# An antibody interface on Dictyostelium NEDD8-like protein 1

The target was NEDD8-like protein 1, a ubiquitin-like protein from Dictyostelium.

Target sequence: MLVKVSIHGQEYDLEVQPTDKIQEIKSKINELNGTPVEQIHPYIAGHAMKDGTTISDYPQIVEGSKIQVRVILKSQSDNSEKSEKSGKSEKDCILM

The binder was an antibody Fv, with heavy chain (HC) and light chain (LC) variable domains.

Starting sequence: VH: QVQLQESGPGLVKPSETLSLTCTVSGSEVGKYPWHWVRQPPGKGLEGLGVIFVINNARYNSALMSRVTISKDNSKSQVSLKMSSLTAADTAVYYCARGRQFLSSGVWGQGTTVTVSS VL: DIQMTQSPSSLSASLGDRVTISCSASQGISYYLNWYQQKPDGTVKLLIYYSSRLQSGVPSRFSGSGSGTDYTLTISSLQPEDIATYYCQQSSSRERTFGGGTKLEIK

In silico complex, binder last:
């Protein structure tokens, strides 16, 4: 089935199967634009899509559904100017 | 069904620029990421870089100042350009199609490049 | 860059033996580990992707396992056509680095 993936306000078509694991979705996103898989955090209707689960574990996902992707840079996630790990930055926190 | 054929000059001189072409049949170049990998004589495989579906590329950090990967969807071609050649760049050069979990599932036969005066 | 250490660098075994080849990464790679076979004529093919998934057309005597930094390729019963050099490759980072290779010979 075809879904939409939204990354930084850009939409991409992605072919997925109900049996696809979320790690596989991250790999398909890397194929598109090279974003390292550890920086890819997909959401459906505000729910985080977790490694080890499948597309079929998210009944909200149907043909044409939009998966929002947050990109969290590892260096920003691990490094804060306030010596505090934020887990998010302005670039990483865009939810669509 | 998918076939990759590398081609290029075979022999080049030091300081010159290498240009290699990977001609693809049975696959749409614009739908996949593409890799270049080389193997110096008697040594292991070394990745040079990858070009992604949206035409951005990532390169081996040791080589990134000298390497450019491009693709031309209308010609079904993926290209490698490497500047400032030295004898250390003598190798067999392979192209490969990227696929599942960032693996390289289809490889060309390789083309030998010798850098010599 | 993530460094990949592959061992042994060469291996000699008898037909029918179980063969194990190891690959270690300098940091966790979250199962993004692929195994390739290079035949003596230079032909390269993918055997295993994502640590343990068998590529289509690859004999079932090949298997992969591991997690974190440590991964293994196993050949359950060595065959004559398995004479090759085997490479692991991490694909979790953008640089995508190969191990040094394991040359497999049959006694």
């Amino acid at each position: 089935m075809l879904v939409k993936v939204s990354i930084h306000g850009q939409e991409y078509d992605l072919e997925v199967q109900p049996t696809d694991k979320i790690q596989e979705i991250k790999s398909k996103i890397n194929e598109l634009n090279g974003t390292p898989v550890e920086q890819i955090h997909p959401y459906i209707a505000g729910h985080a899509m977790k490694d080890g689960t499948t597309i079929s574990d998210y009944p909200q996902i149907v043909e044409g559904s939009k998966i929002q992707v947050r990109v969290i840079l590892k260096s920003q996630s691990d490094n804060s100017e306030k010596s505090e790990k934020s887990g998010k930055s302005e670039k990483d926190c865009i939810l669509m | 069904q998918v076939q990759l054929q590398e081609s290029g000059p075979g022999l080049v001189k030091p300081s010159e620029t290498l240009s290699l072409t990977c001609t693809v049949s049975g696959s749409e170049v614009g739908k996949y990421p593409w890799h270049w990998v080389r193997q110096p004589p008697g040594k292991g495989l070394e990745g040079l870089g990858v070009i992604f579906v949206i035409n951005n590329a990532r390169y081996n950090s040791a080589l990134m100042s000298r390497v450019t990967i491009s693709k031309d969807n209308s010609k079904s071609q993926v290209s490698l350009k490497m500047s400032s050649l030295t004898a250390a760049d003598t190798a067999v050069y392979y192209c490969a199609r990227g696929r599942q979990f960032l693996s390289s599932g289809v490889w060309g036969q390789g083309t030998t490049v010798t850098v010599s005066s | 860059d993530i460094q990949m250490t592959q061992s042994p660098s060469s291996l000699s075994a008898s037909l029918g033996d179980r063969v194990t080849i190891s690959c270690s990464a300098s940091q966790g790679i979250s199962y993004y580990l692929n195994w390739y076979q290079q035949k003596p004529d230079g032909t390269v093919k993918l055997l295993i992707y994502y640590s343990s998934r068998l590529q289509s057309g690859v004999p079932s005597r090949f298997s992969g396992s591991g997690s974190g930094t440590d991964y293994t390729l196993t050949i359950s019963s060595l065959q004559p056509e398995d004479i090759a050099t085997y490479y692991c490759q991490q694909s979790s980072s953008r640089e995508r680095t190969f191990g040094g290779g394991t040359k497999l010979e049959i006694k």

The site centred on the target's helical stretch from Q23 to L32 and the loop from N33 to P36, flanked by K21, V37 and the strand residues Y12 to L14. Numbering runs sequentially along each chain, and residues without an HC or LC label belong to the target.

Structures and binding effects alike came from computed models of the complex, not from measurements. Each variant carried one substitution and was compared with the current lead, initially the starting design.

## The end of the helix and the adjoining loop

HC F52E was predicted to diminish binding sharply. In CDR-H2, the phenylalanine had packed against N30, E31, N33 and G34, whereas the glutamate variant could not be placed reliably. Losing the ring and bringing a negative charge near E31 may both have hurt.

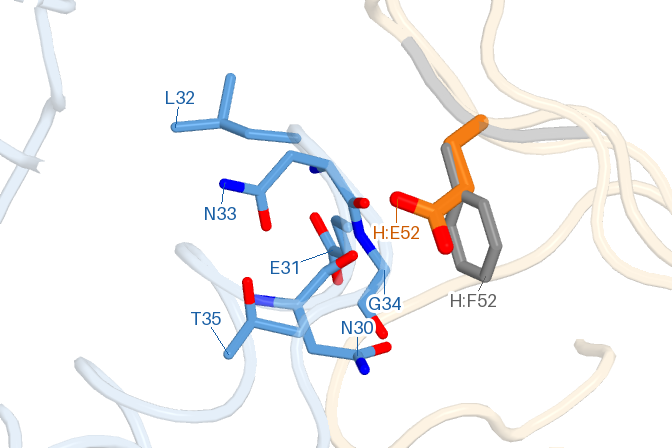
HC F52E laid onto the earlier pose near N30 to T35, with the old side chain gray, the new one orange and target residues blue. Dashes in these pictures mark polar contacts in a single prediction; the text goes by what most predictions agree on, which may be fewer bonds.

HC F52L also gave a predicted loss, though a less severe one. Its pose was uncertain, so no new contacts could be assigned. Leucine kept the position hydrophobic but perhaps lacked the flat face needed to cover the turn from helix into loop.

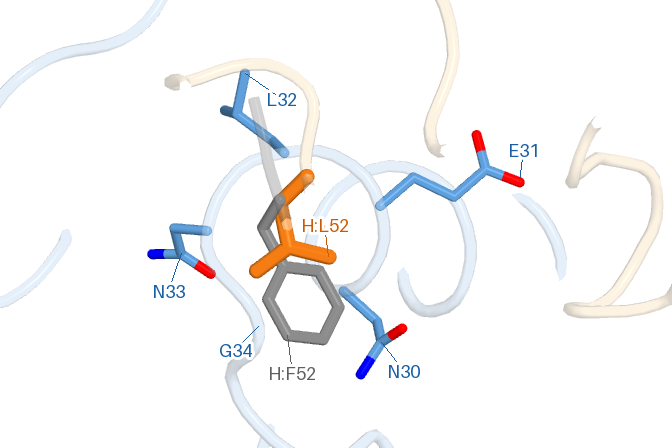
HC F52L beside target residues N30 to G34.

With HC F52Q, the modelled interface deteriorated, again without a dependable pose. Glutamine can form hydrogen bonds, but that ability apparently did not compensate for the ring's packing, even on this polar patch.

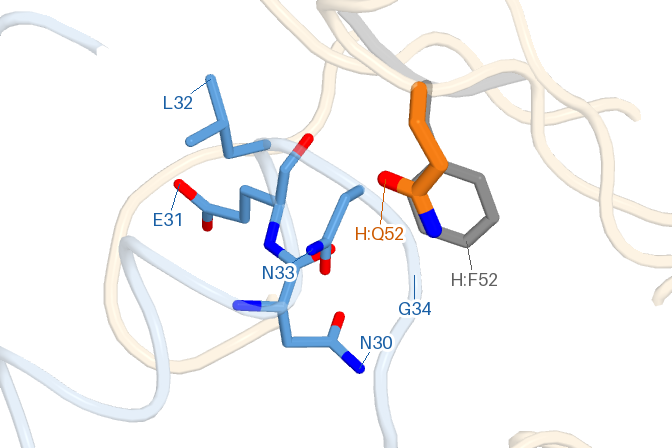
HC F52Q with target residues N30, E31, L32, N33 and G34.

Predicted affinity decreased with HC L102F, in CDR-H3. The leucine had rested against N30, and the model could not settle on a position for the variant. A wider, more rigid side chain may have been harder to fit beside the helix.

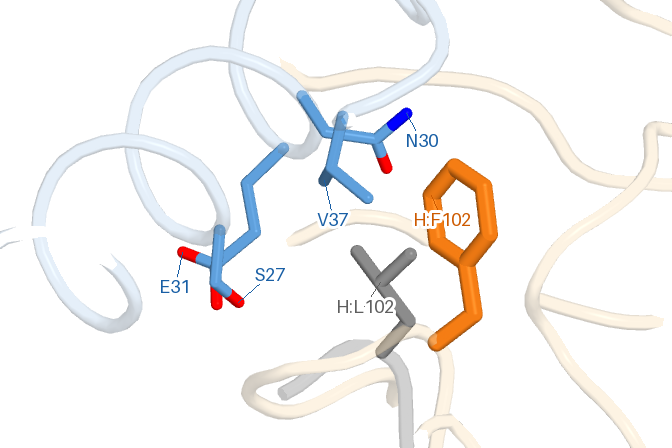
HC L102F laid onto the earlier pose near S27, N30, E31 and V37.

HC F52N produced a large predicted loss and no trustworthy binding geometry. Asparagine is short and polar, so it probably left much of the surface once covered by phenylalanine unfilled.

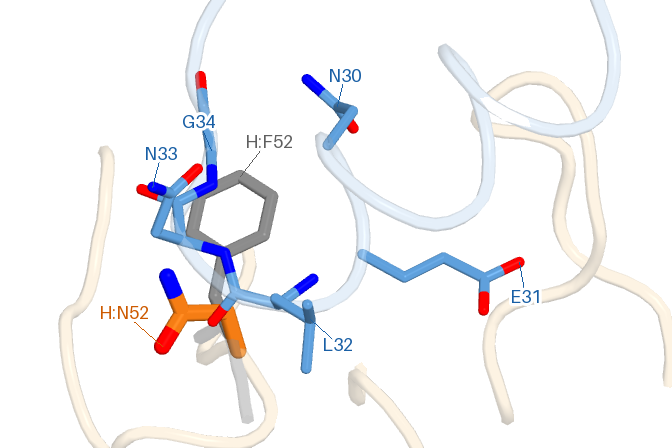
HC F52N laid onto the earlier pose beside N30 to G34.

## The start of the helix

LC Y50F left predicted affinity essentially unchanged and was not adopted. This CDR-L2 tyrosine had both packed against Q23 and hydrogen-bonded to it. Phenylalanine kept only the packing, in a shifted pose. The hydroxyl thus seemed dispensable, perhaps because water could satisfy Q23 equally well.

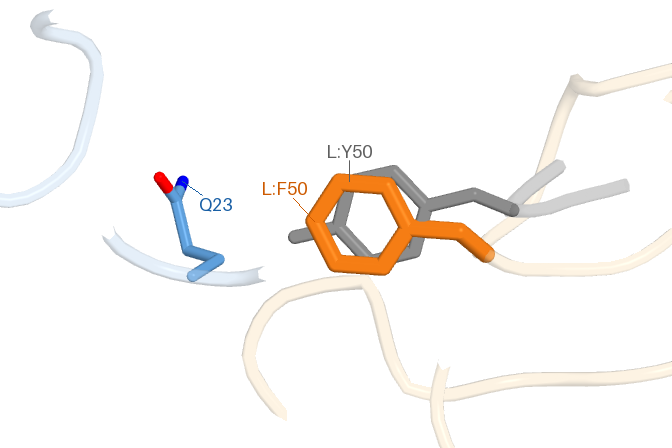
LC Y50F next to target Q23.

## Between the helix and the strand

HC I54Y was predicted to weaken binding greatly. The CDR-H2 isoleucine had nestled against Y12, L32 and N33 while its backbone hydrogen-bonded to that of L32. No reliable pose emerged with tyrosine, whose ring may have been too large to let the backbones approach.

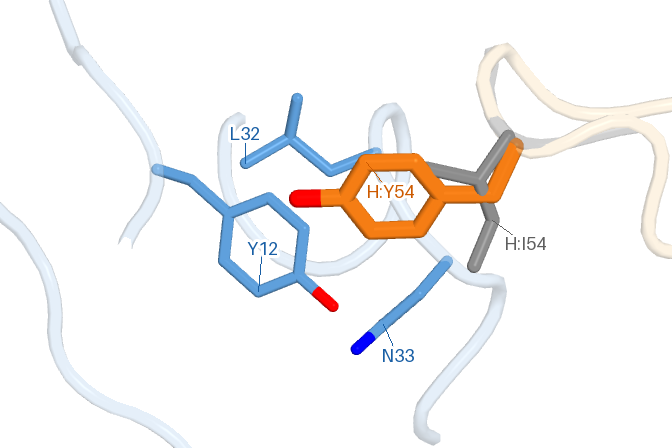
HC I54Y laid onto the earlier pose near Y12, L32 and N33.

HC Q100N, in CDR-H3, made the modelled interface deteriorate markedly. The glutamine had only grazed S27 and E31, and the variant's placement was uncertain. Such light contacts did not explain the loss, though shortening the side chain might have disturbed the loop's shape.

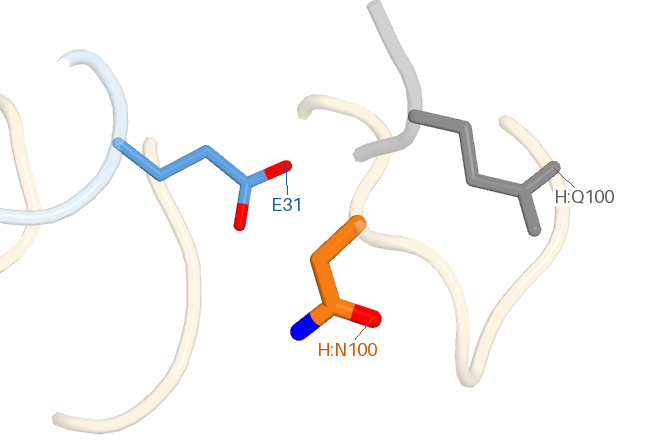
HC Q100N laid onto the earlier pose near E31.

Predicted affinity fell steeply with HC I54W. As with tyrosine, no credible arrangement replaced the isoleucine's contacts with Y12, L32 and N33. Together, these variants suggested that the space suited a compact side chain better than a large ring.

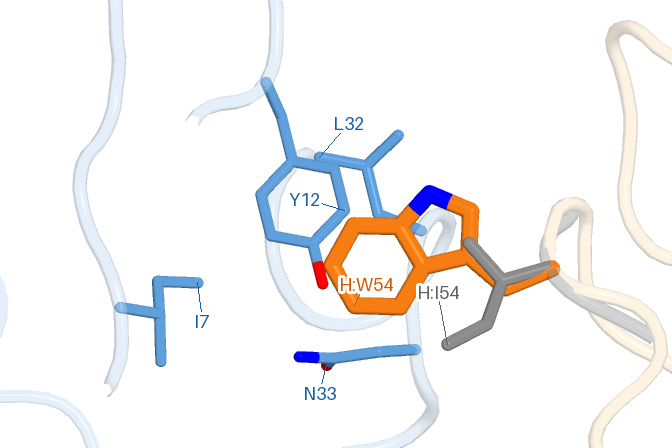
HC I54W laid onto the earlier pose among I7, Y12, L32 and N33.

Next door, HC V53F brought a large predicted loss. Valine had packed against E31 and L32, with main-chain hydrogen bonds to both. The variant lacked a reliable pose, possibly because a rigid ring interfered with this close backbone pairing.

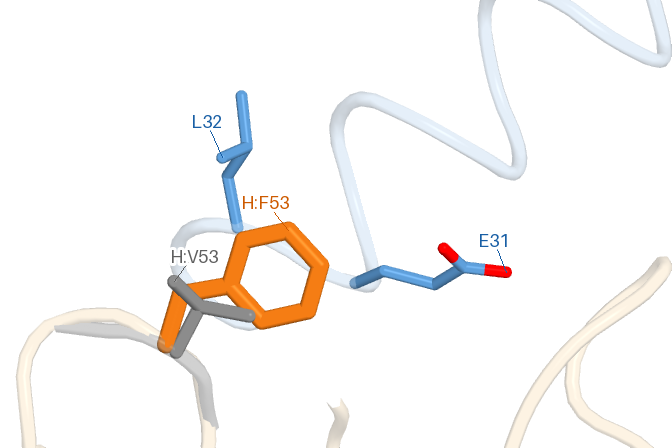
HC V53F laid onto the earlier pose beside E31 and L32.

## The helix face and its far end

HC F101T was predicted to diminish binding. The CDR-H3 phenylalanine had lain against Q23 and E24, and its backbone had hydrogen-bonded to S27. Threonine merely brushed S27 and E31, suggesting that it was too short to cover the start of the helix.

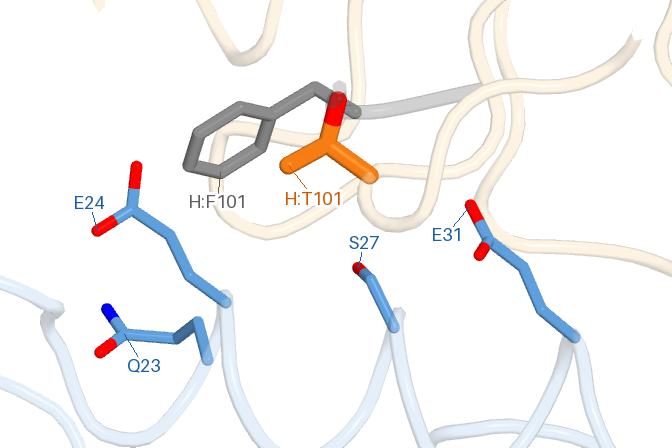
HC F101T with target residues Q23, E24, S27 and E31.

HC I54L was predicted to boost binding, and this variant became the current lead. Leucine retained the packing on Y12 and L32 and the backbone bond to L32, but no longer packed against N33. It added no contact that explained the gain. Moving the side-chain branch one carbon outward may simply have eased the fit.

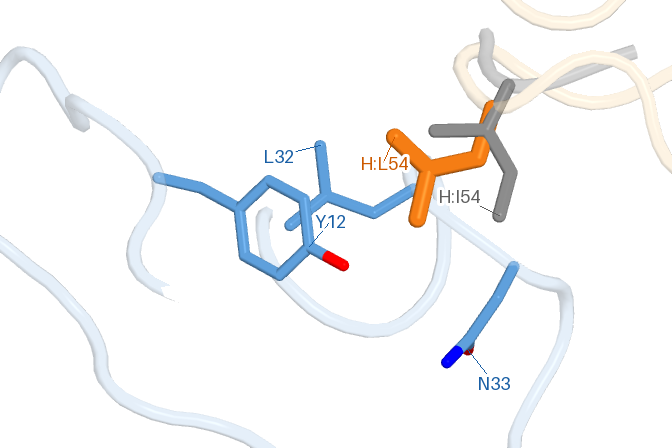
HC I54L beside Y12, L32 and N33.

Tried again in this new background, HC F52L gave a large predicted loss. The phenylalanine in the current lead packed only against N33 and G34, yet replacing it still left the complex without a dependable pose. This pointed to the ring's fit against the loop as an important support.

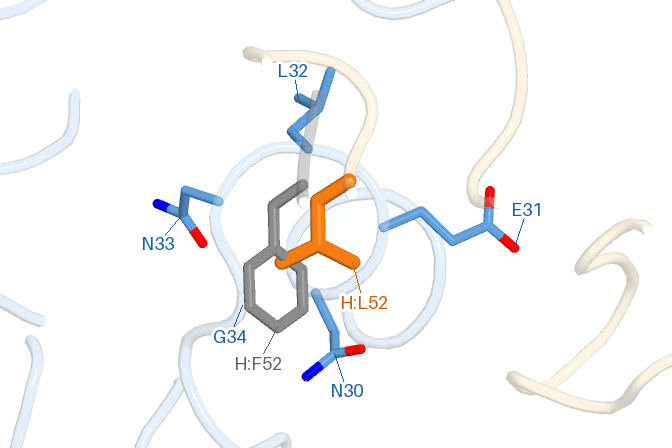
HC F52L near target residues N30 to G34.

The modelled interface improved with HC F101L, which joined HC I54L in the current lead. Just before this substitution, phenylalanine had packed against Q23 and S27, with a backbone hydrogen bond to S27. Leucine gave up that bond and packed against Q23 and E24. As the pose shifted, HC L102 came against S27 and LC R53 regained a salt bridge to E24 seen in the starting design. Leucine may have been long enough to cover the helix while letting its neighbours settle closer.

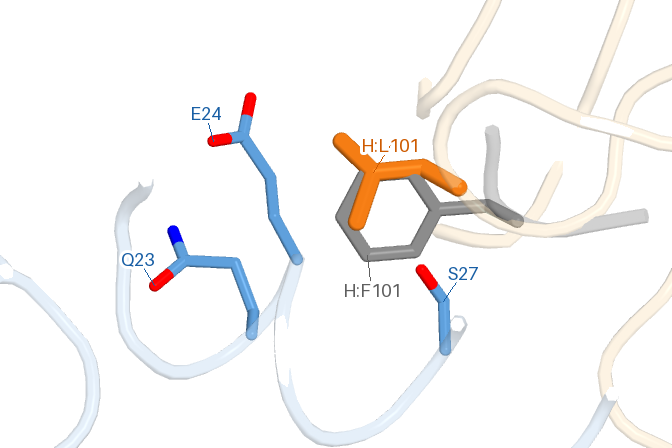
HC F101L near Q23, E24 and S27, with the old binder laid onto the new pose.

## CDR-H2 and CDR-H3 around the helix tip

HC A57P was predicted to weaken binding severely. Neither alanine nor proline made a lasting contact with the target, and LC R94 even gained packing on G34, so the contacts did not account for the result. Proline restricts the backbone and removes an amide hydrogen, which may have strained CDR-H2.

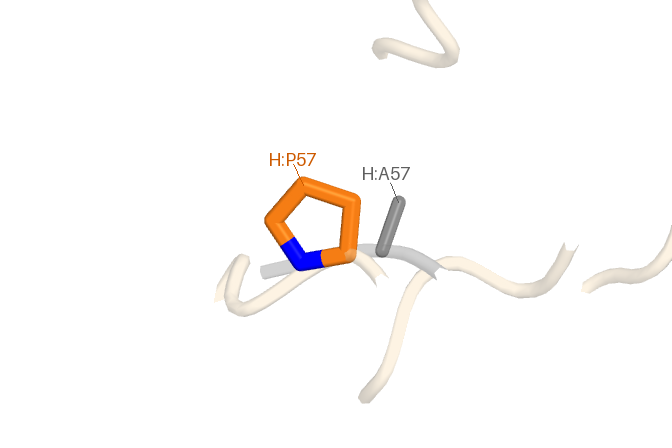
HC A57P, with no target residue close enough to be drawn.

With HC L54Q, predicted affinity decreased sharply. Glutamine preserved leucine's packing on Y12 and L32 and its backbone bond to L32. The likely difference was chemical: a polar amide pays to shed water, and a greasy patch offers little in return. An unchanged set of contacts need not mean equally favourable contacts.

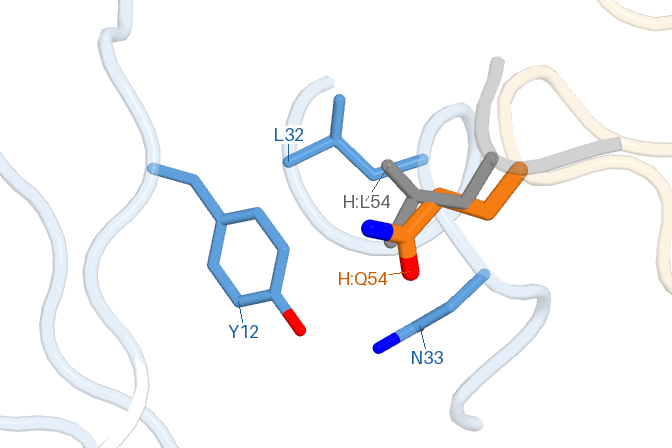
HC L54Q against Y12, L32 and N33.

HC L102Y resulted in a large predicted loss. Leucine had packed against S27 and N30, whereas tyrosine packed against N30 and V37 and hydrogen-bonded to N30. The pose shifted, giving HC Q100 a backbone bond to E31 and HC L101 contact with S27, but costing HC V53 its packing on E31. Given the earlier phenylalanine result, a ring here probably disturbed the fit more than new bonds could repay.

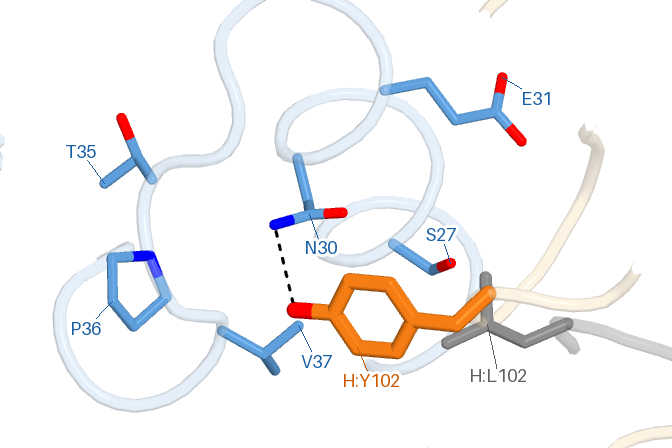
HC L102Y with S27, N30, E31 and T35 to V37.

HC V53R was predicted to strengthen binding and was carried forward. In a shifted pose, arginine kept valine's packing and main-chain bonds with E31 and L32, and added a hydrogen bond to the backbone of D13. Unlike phenylalanine, its long, flexible side chain could apparently pass over the helix and reach the strand with a polar tip.

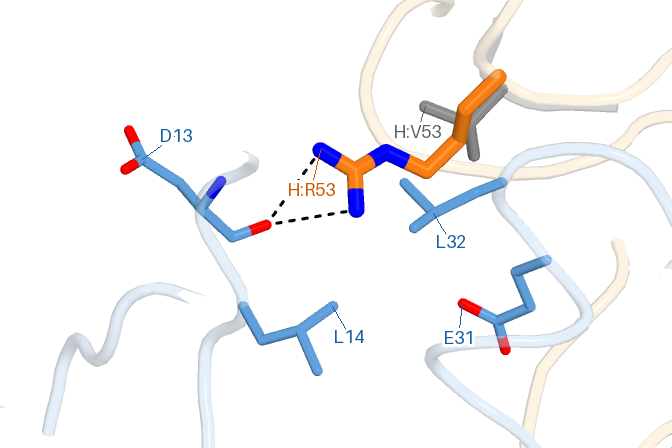
HC V53R with target residues D13, L14, E31 and L32.

## The assembled interface

The best design overall combined HC V53R, HC I54L and HC F101L. Its interface was modelled with confidence, and its predicted binding was far stronger than that of the starting design.

Final sequence: VH: QVQLQESGPGLVKPSETLSLTCTVSGSEVGKYPWHWVRQPPGKGLEGLGVIFRLNNARYNSALMSRVTISKDNSKSQVSLKMSSLTAADTAVYYCARGRQLLSSGVWGQGTTVTVSS VL: DIQMTQSPSSLSASLGDRVTISCSASQGISYYLNWYQQKPDGTVKLLIYYSSRLQSGVPSRFSGSGSGTDYTLTISSLQPEDIATYYCQQSSSRERTFGGGTKLEIK

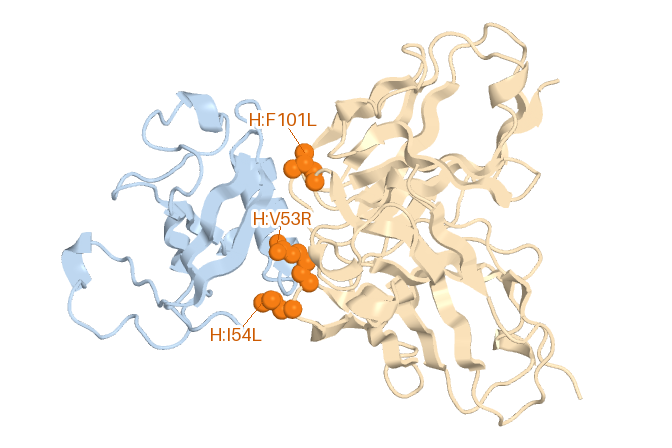
The whole final complex, with the target pale blue, the binder pale orange and side chains that differ from the start shown as orange spheres.

## What the target asked of a binder

The predictions favoured a CDR-H2 whose backbone paired with E31 and L32 at the end of the helix. That segment did best with a phenylalanine ring at HC 52 against N33 and G34, a flexible arginine at HC 53 reaching the D13 backbone, and a nonpolar leucine at HC 54 against Y12 and L32. Along the helix, the models preferred leucines at HC 101 and HC 102, covering Q23, E24, S27, N30 and V37.

Polar contacts surrounded this core, including salt bridges from HC R99 to E31 and LC R53 to E24, and hydrogen bonds from HC N56 to the N33 backbone, LC R94 to the G34 backbone and LC R96 to N30. None of these binder positions was varied, so their individual worth remained unknown. At LC 50, either tyrosine or phenylalanine served against Q23.

The predictions argued against aromatic rings at HC 53, 54 and 102, smaller or polar replacements for HC F52, a polar amide at HC 54, and threonine at HC 101. They also favoured leaving HC A57 and HC Q100 alone, although both made little or no contact with the target.